The target is a ParE-like toxin domain-containing protein.

Target sequence: MSQRSQTLTEGLVAPVNVPEPYRRKAVRQLTLFRCGKNNFTRITANGADYLKIDIGLFWRLLSKNSGKDWELMTHERYSKAIWK

Starting nanobody, numbered sequentially along the chain: QWQLVESGGGLVQAGGSLRLSCTASGFTFSIYMMGWYRQTAGNEREWVAFIDPDDEPTYADSVKGRFTISRDNAKNTVYLQMNSLKPEDTAVYYCAAIYSGYGIFRRYWGQGTPVTVSS

A model of the two together, with the target as the first chain:
Amino acid sequence: MSQRSQTLTEGLVAPVNVPEPYRRKAVRQLTLFRCGKNNFTRITANGADYLKIDIGLFWRLLSKNSGKDWELMTHERYSKAIWK
Amino acid sequence: QWQLVESGGGLVQAGGSLRLSCTASGFTFSIYMMGWYRQTAGNEREWVAFIDPDDEPTYADSVKGRFTISRDNAKNTVYLQMNSLKPEDTAVYYCAAIYSGYGIFRRYWGQGTPVTVSS
Repeated sequence: MSQRSQTLTEGLVAPVNVPEPYRRKAVRQLTLFRCGKNNFTRITANGADYLKIDIGLFWRLLSKNSGKDWELMTHERYSKAIWK
Repeated sequence: QWQLVESGGGLVQAGGSLRLSCTASGFTFSIYMMGWYRQTAGNEREWVAFIDPDDEPTYADSVKGRFTISRDNAKNTVYLQMNSLKPEDTAVYYCAAIYSGYGIFRRYWGQGTPVTVSS
């Protein structure tokens, strides 16, 4: 069973049910990343290097391809993604 | 056709101040994040400051406490107040307009205004 997704900006997908304040924060933080701000953490997981940006306590932006594409997800789903 | 025009650059003594301006046309200024970058010869442009459509600023660590970004949506203008200038602030300063939303990311650049800070 897959959750429906939406594109928030070029290269950023999120579930359709993300509350609006967190969608706005995610777009803002990705924009700052693209503009050169070091607002990310590098994570070594699944034999690869990923990038993470925190969106409050309970949401995460994850890139598995060096910041080209990003997914907004809950912190629980993020934890499963980096341990698989 | 969109346009970004910077002004206010020049030569100033260390410890002095300058105010840069950037006037925009050809797009809906109020929904863009506006910002300033700077570039020295042989180096990539580095970000200096951004200001959201909601007037929330963000500053690079090297300029915090010395530079202030602001915007006037009625005049389609973004400003950079640069105080306590150092020779290391010498660069060409570029205005940028950034839109990010609903599947679109766009960044526009001005032509640049040179700033020289003499010791």

All structures and binding effects here are computed predictions, not experimental measurements.

## Trial 1: position 57

The change is P to L at position 57, in the binder's CDR2, where proline only grazes target R28. Predicted binding improves over the starting design, and this variant becomes the reference. Leucine is just as peripheral, so the contacts do not explain the gain.

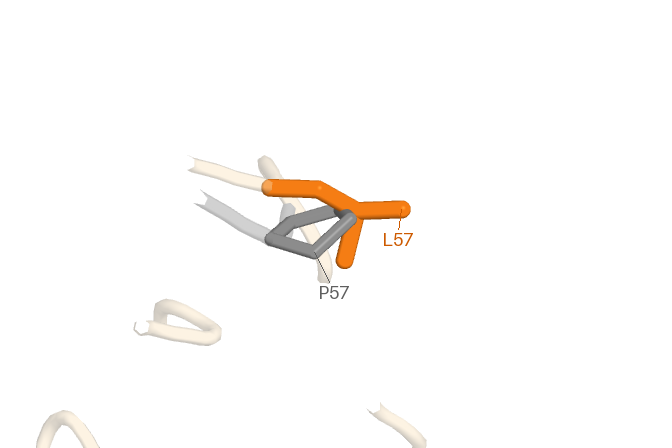
P to L at position 57, with the old side chain gray and the new one orange; target residues, blue in close-ups, are too distant to appear. The close-ups each come from a single predicted structure, whose polar contacts are dashed; the description keeps to bonds found in a majority of the models.

## Trial 2: position 103

In CDR3, G to A at position 103 adds a methyl group to a residue lying loosely against target T7, L8, T9 and E10. Predicted binding is essentially unchanged, and the reference stays. Alanine brushes target T9 and E10, while binder Y102 settles against target T7 without evident benefit.

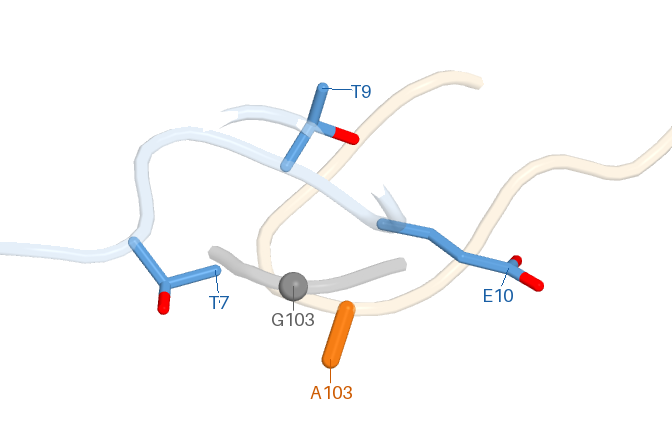
G to A at position 103, with target T7, T9 and E10.

## Trial 3: position 102

Binder Y102 forms a backbone-to-backbone hydrogen bond with target L8. Changing Y to F at position 102 makes little difference to the calculation, so tyrosine remains. Phenylalanine keeps the bond, which has no need of the side-chain hydroxyl.

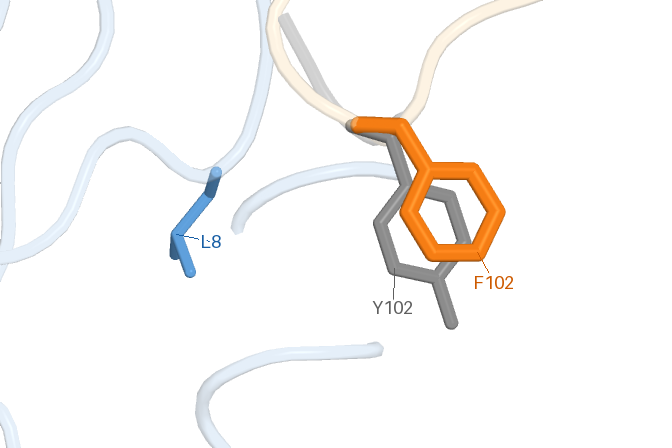
Y to F at position 102, beside target L8.

## Trial 4: position 100

S to G at position 100 removes a CDR3 side chain from a residue that hydrogen-bonds to target T9 and T31 and rests against T31. The calculation favors the change, and it enters the reference.

Glycine bonds to T31 through its backbone. Nearby, binder Y102 gains packing against target L8 and R23 and a hydrogen bond to E20. Removing the serine may let the loop settle differently against the target's helix.

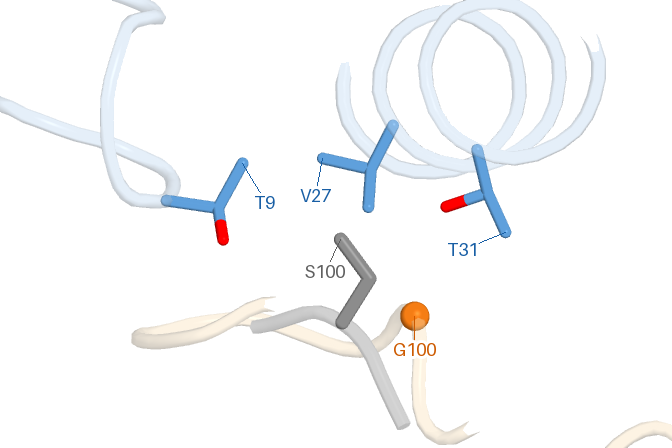
S to G at position 100, with target T9, V27 and T31.

## Trial 5: position 101

Next is G to Q at position 101, where the binder lightly touches target T9 and V27. Predicted binding is sharply reduced, and glycine stays. Glutamine makes no firmer contact. Binder G103 gains a backbone bond to target T9, but Y102 loses its side-chain contacts with target L8, E20 and R23. The loop's shape may depend on glycine's small size or flexibility here.

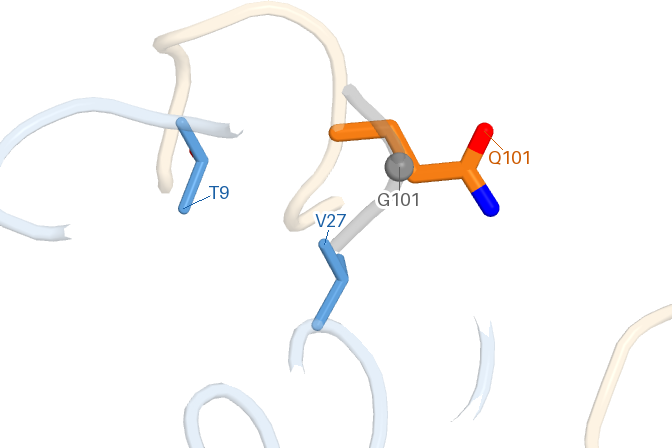
G to Q at position 101, near target T9 and V27.

## Trial 6: position 103

G to A at position 103 returns, now in a reference where this glycine's backbone hydrogen-bonds to the backbones of target L8 and E10. This time it is disfavored by the calculation and is dropped. Alanine keeps those bonds, but binder Y102 loses its hydrogen bonds to target E20 and the R24 backbone. With G100 in place, the more closely seated loop may have less room for a methyl group.

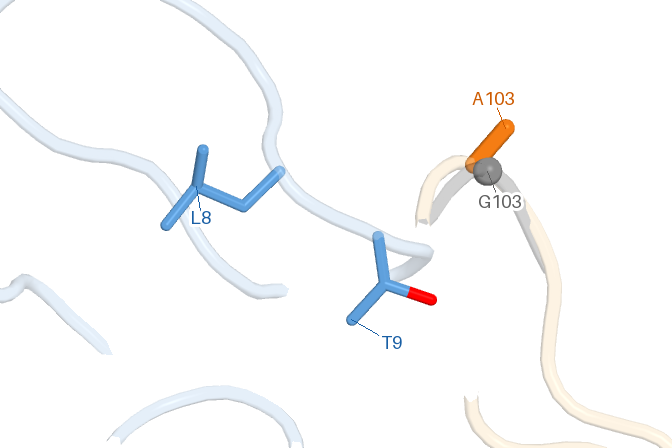
G to A at position 103, with target L8 and T9.

## Trial 7: position 102

Y to D at position 102 replaces a residue that lies against target L8, R23 and V27 and hydrogen-bonds to E20 and the R24 backbone. Predicted binding holds about level, and the reference keeps tyrosine.

Aspartate only skims target L8 and T9. Binder G103 trades its backbone bond with target L8 for one with T9, while binder G100 and I104 lose theirs to target T31 and T9, respectively. The contacts do not explain why so much loss is tolerated, which cautions against attributing other outcomes to Y102 alone.

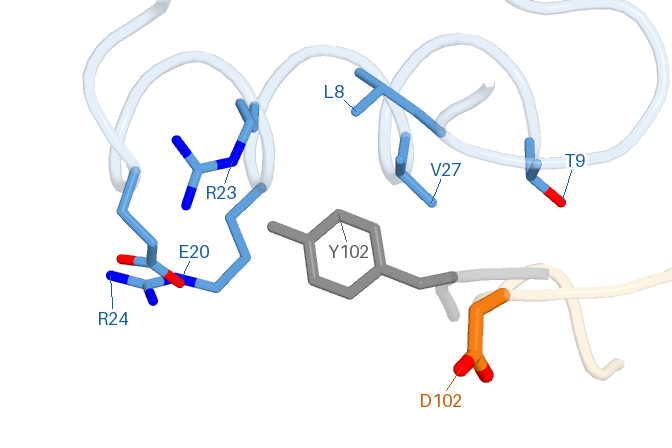
Y to D at position 102, with target L8, T9, E20, R23, R24 and V27.

## Trial 8: position 105

The ring of binder F105 sits against target E10, T31, R34 and C35. With F to N at position 105, predicted binding is reduced, so phenylalanine is retained. Asparagine hydrogen-bonds to target T9, but the ring's packing disappears, as does the backbone bond from binder I104 to T9. A small polar group probably cannot replace that broad contact surface.

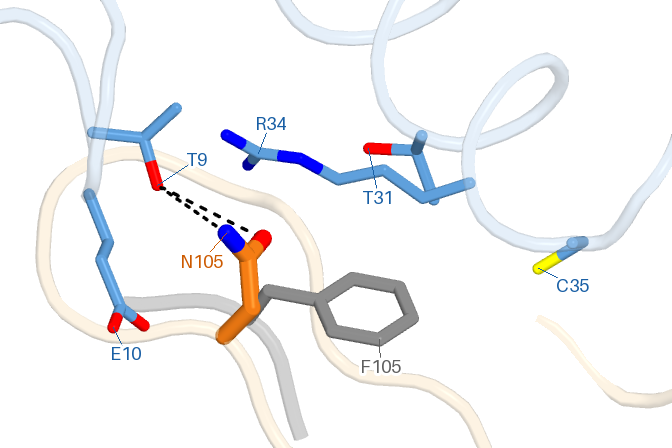
F to N at position 105, among target T9, E10, T31, R34 and C35.

## Trial 9: position 52

In CDR2, D to Q at position 52 neutralizes a residue that forms a salt bridge with target R28. Predicted binding is improved, and the change is carried forward.

Glutamine lies against R28, and binder D54 takes up a salt bridge with it. Binder E56 keeps its own salt bridge but no longer packs against the arginine. The gain may come from a better division of roles, with position 52 supplying packing and neighboring acids supplying charge.

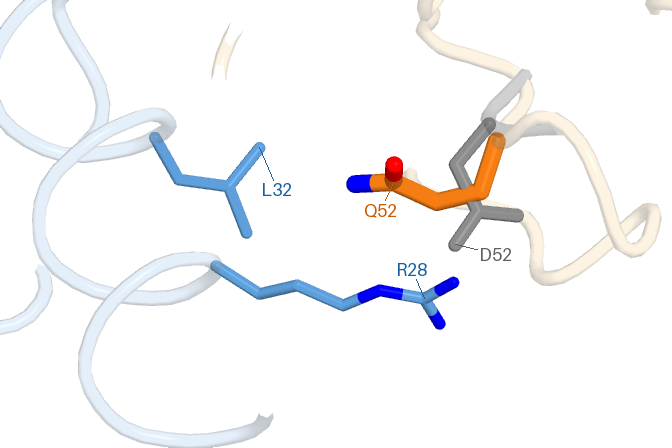
D to Q at position 52, with target R28 and L32.

## Trial 10: position 33

M to R at position 33 alters a CDR1 residue that rests on target L32. The calculation strongly disfavors it, and methionine stays. The variant cannot be placed reliably on the target, so its contacts are unknown. A positive charge may be poorly suited to a spot beside hydrophobic L32 and near target R28.

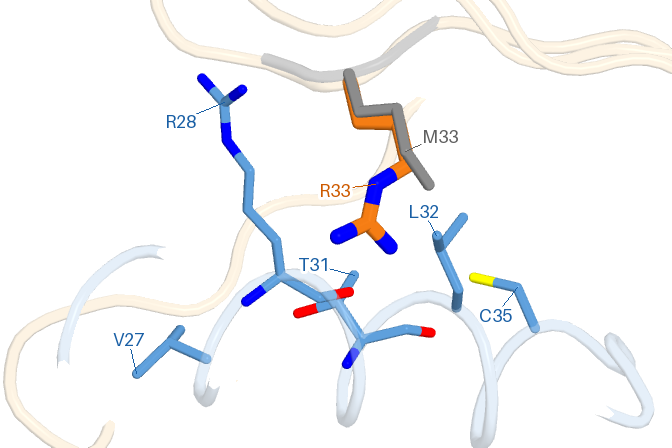
M to R at position 33, overlaid on the reference pose, with target V27, R28, T31, L32 and C35.

## Trial 11: position 104

Binder I104 leans on target E10 and bonds through its backbone to target T9. Changing I to L at position 104 leaves predicted binding much the same, and the reference stands. Leucine preserves both interactions, as is reasonable for a similarly sized hydrophobic residue.

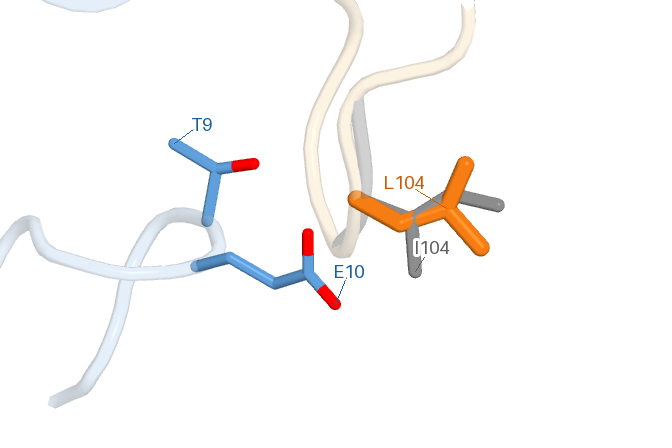
I to L at position 104, beside target T9 and E10.

## Trial 12: position 100

G to I at position 100 puts a branched side chain where glycine has a backbone bond to target T31. The calculation shows no clear preference, so glycine remains. Isoleucine replaces that bond with packing against target R28 and T31, perhaps an even trade. The position evidently has some room for a side chain.

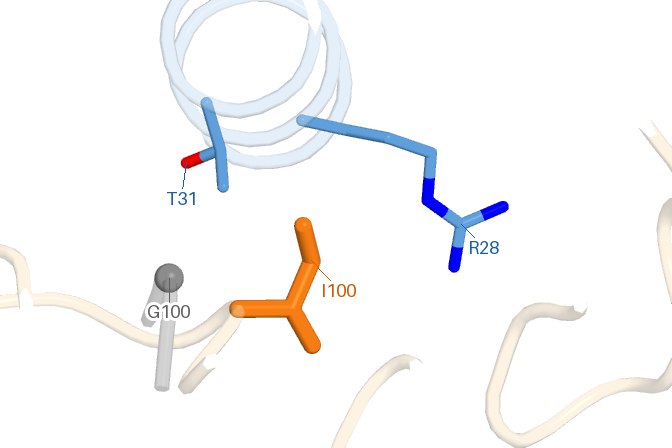
G to I at position 100, with target R28 and T31.

## Trial 13: position 52

Q to Y at position 52 swaps the glutamine lying along target R28 for an aromatic residue. Predicted binding falls, and the reference keeps glutamine.

Tyrosine still contacts R28 and adds a hydrogen bond to its backbone. Binder T58 switches from packing to hydrogen bonding with target K37, and binder G101 gains a backbone bond to target T9. These contacts do not readily explain the decline, though the rigid ring may shift how the binder sits.

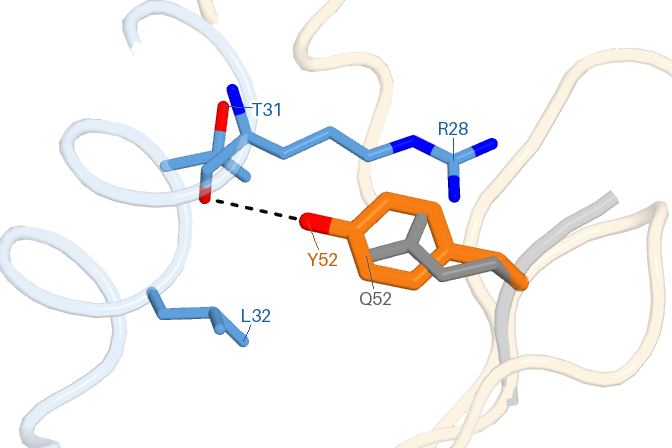
Q to Y at position 52, with target R28, T31 and L32.

## Trial 14: position 100

The change is G to W at position 100, where the reference bonds to target T31 through its backbone. Tryptophan is disfavored by the calculation and is not kept.

It hydrogen-bonds to target T9 and presses against T9, L30, T31 and R34, and binder G103 gains a backbone bond to T9. However, binder Y102 loses its contacts with target E20, R23 and R24. The large ring probably gains its own contacts at the cost of the loop's overall fit.

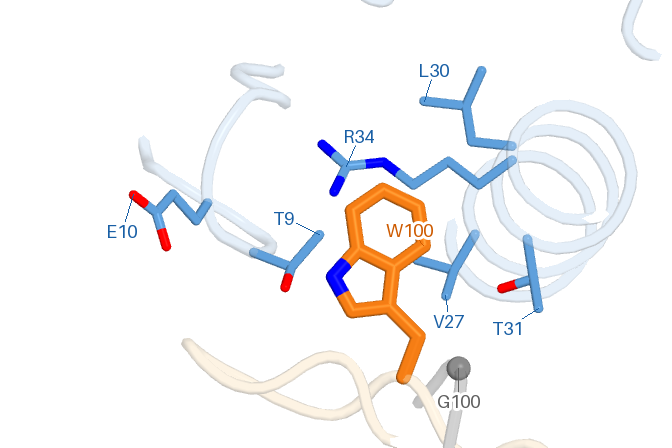
G to W at position 100, with target T9, E10, V27, L30, T31 and R34.

## Trial 15: position 33

M to T at position 33 shortens the binder side chain that reaches target L32. A large reduction in predicted binding follows, and methionine is retained. Threonine has no stable contact with the target, and binder Y102 loses its hydrogen bonds to target E20 and the R24 backbone. Together with the arginine result, this suggests that the position needs both reach and nonpolar character.

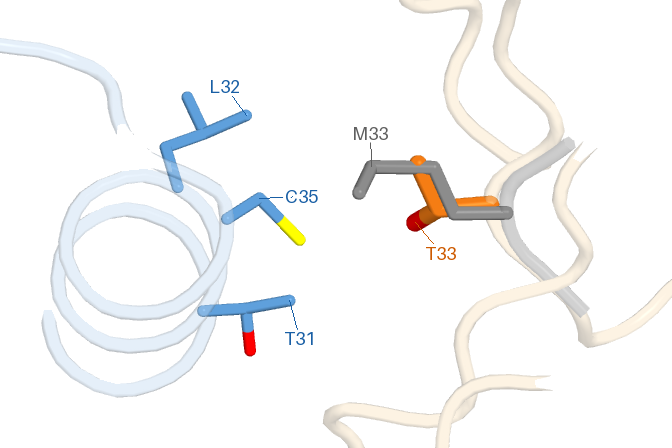
M to T at position 33, near target T31, L32 and C35.

## Trial 16: position 100

G to Y at position 100 replaces the glycine whose backbone bonds to target T31. Predicted binding is reduced, leaving the reference as it is.

Tyrosine nestles against target T9, E10, L30, T31 and R34, hydrogen-bonding to R34 and the E10 backbone. Binder M33 gains contact with target T31, but binder Y102 loses its packing on target L8 and R23 and its bond to E20. As with tryptophan, aromatic bulk seems to disturb the surrounding loop.

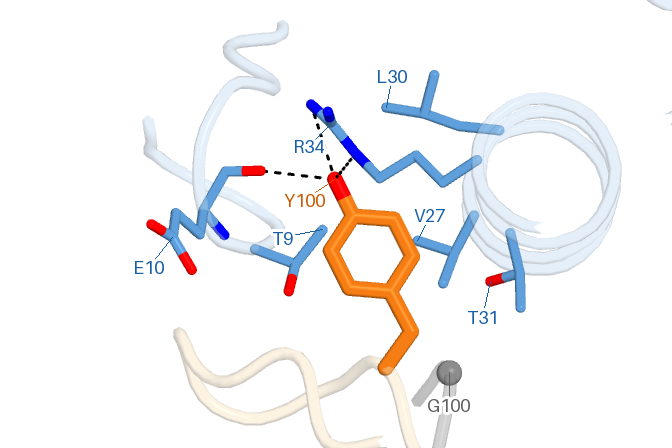
G to Y at position 100, with target T9, E10, V27, L30, T31 and R34.

## Final design

The best design carries P to L at position 57, S to G at position 100 and D to Q at position 52. Its predicted binding is far better than that of the start, and its interface is modelled with confidence.

Final sequence: QWQLVESGGGLVQAGGSLRLSCTASGFTFSIYMMGWYRQTAGNEREWVAFIQPDDELTYADSVKGRFTISRDNAKNTVYLQMNSLKPEDTAVYYCAAIYGGYGIFRRYWGQGTPVTVSS

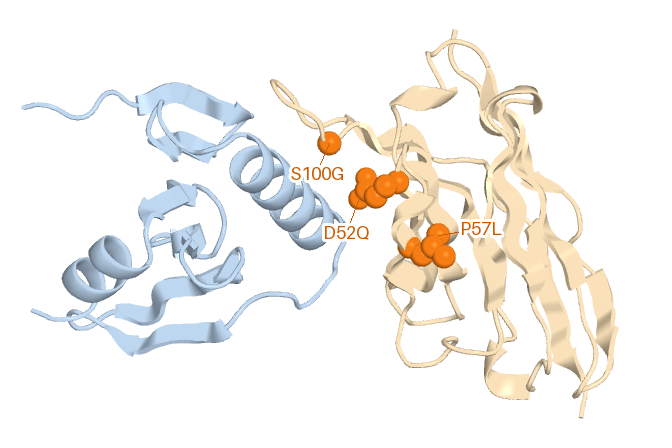
The final complex, with the target pale blue, the binder pale orange and side chains that differ from the start as orange spheres.

## What the predictions favor

Around target T31, L32, R34 and C35, the predictions favor substantial hydrophobic side chains: methionine at binder position 33 and phenylalanine at 105. Binder F50 and I98 also cover this patch, while Y37, W47 and T58 engage the target stretch from C35 to K37, though no trial tests these positions.

At target R28, the favored arrangement is a flexible, neutral glutamine at binder position 52 with acidic D54 and E56 nearby. Leucine is preferred to proline at 57, for reasons the contacts leave open.

Along target L8 to E10, binder G103 and I104 bond through their backbones, so loop shape appears to matter most. Glycine is favored at 101 and 103, glycine or isoleucine suits 100, and isoleucine or leucine suits 104. Position 102 tolerates the changes tried despite its extensive contacts.

The predictions argue against charged or short polar residues at 33, a small polar residue at 105, added side chains at 101 and 103, and aromatic rings at 52 or 100, even when those rings make new contacts.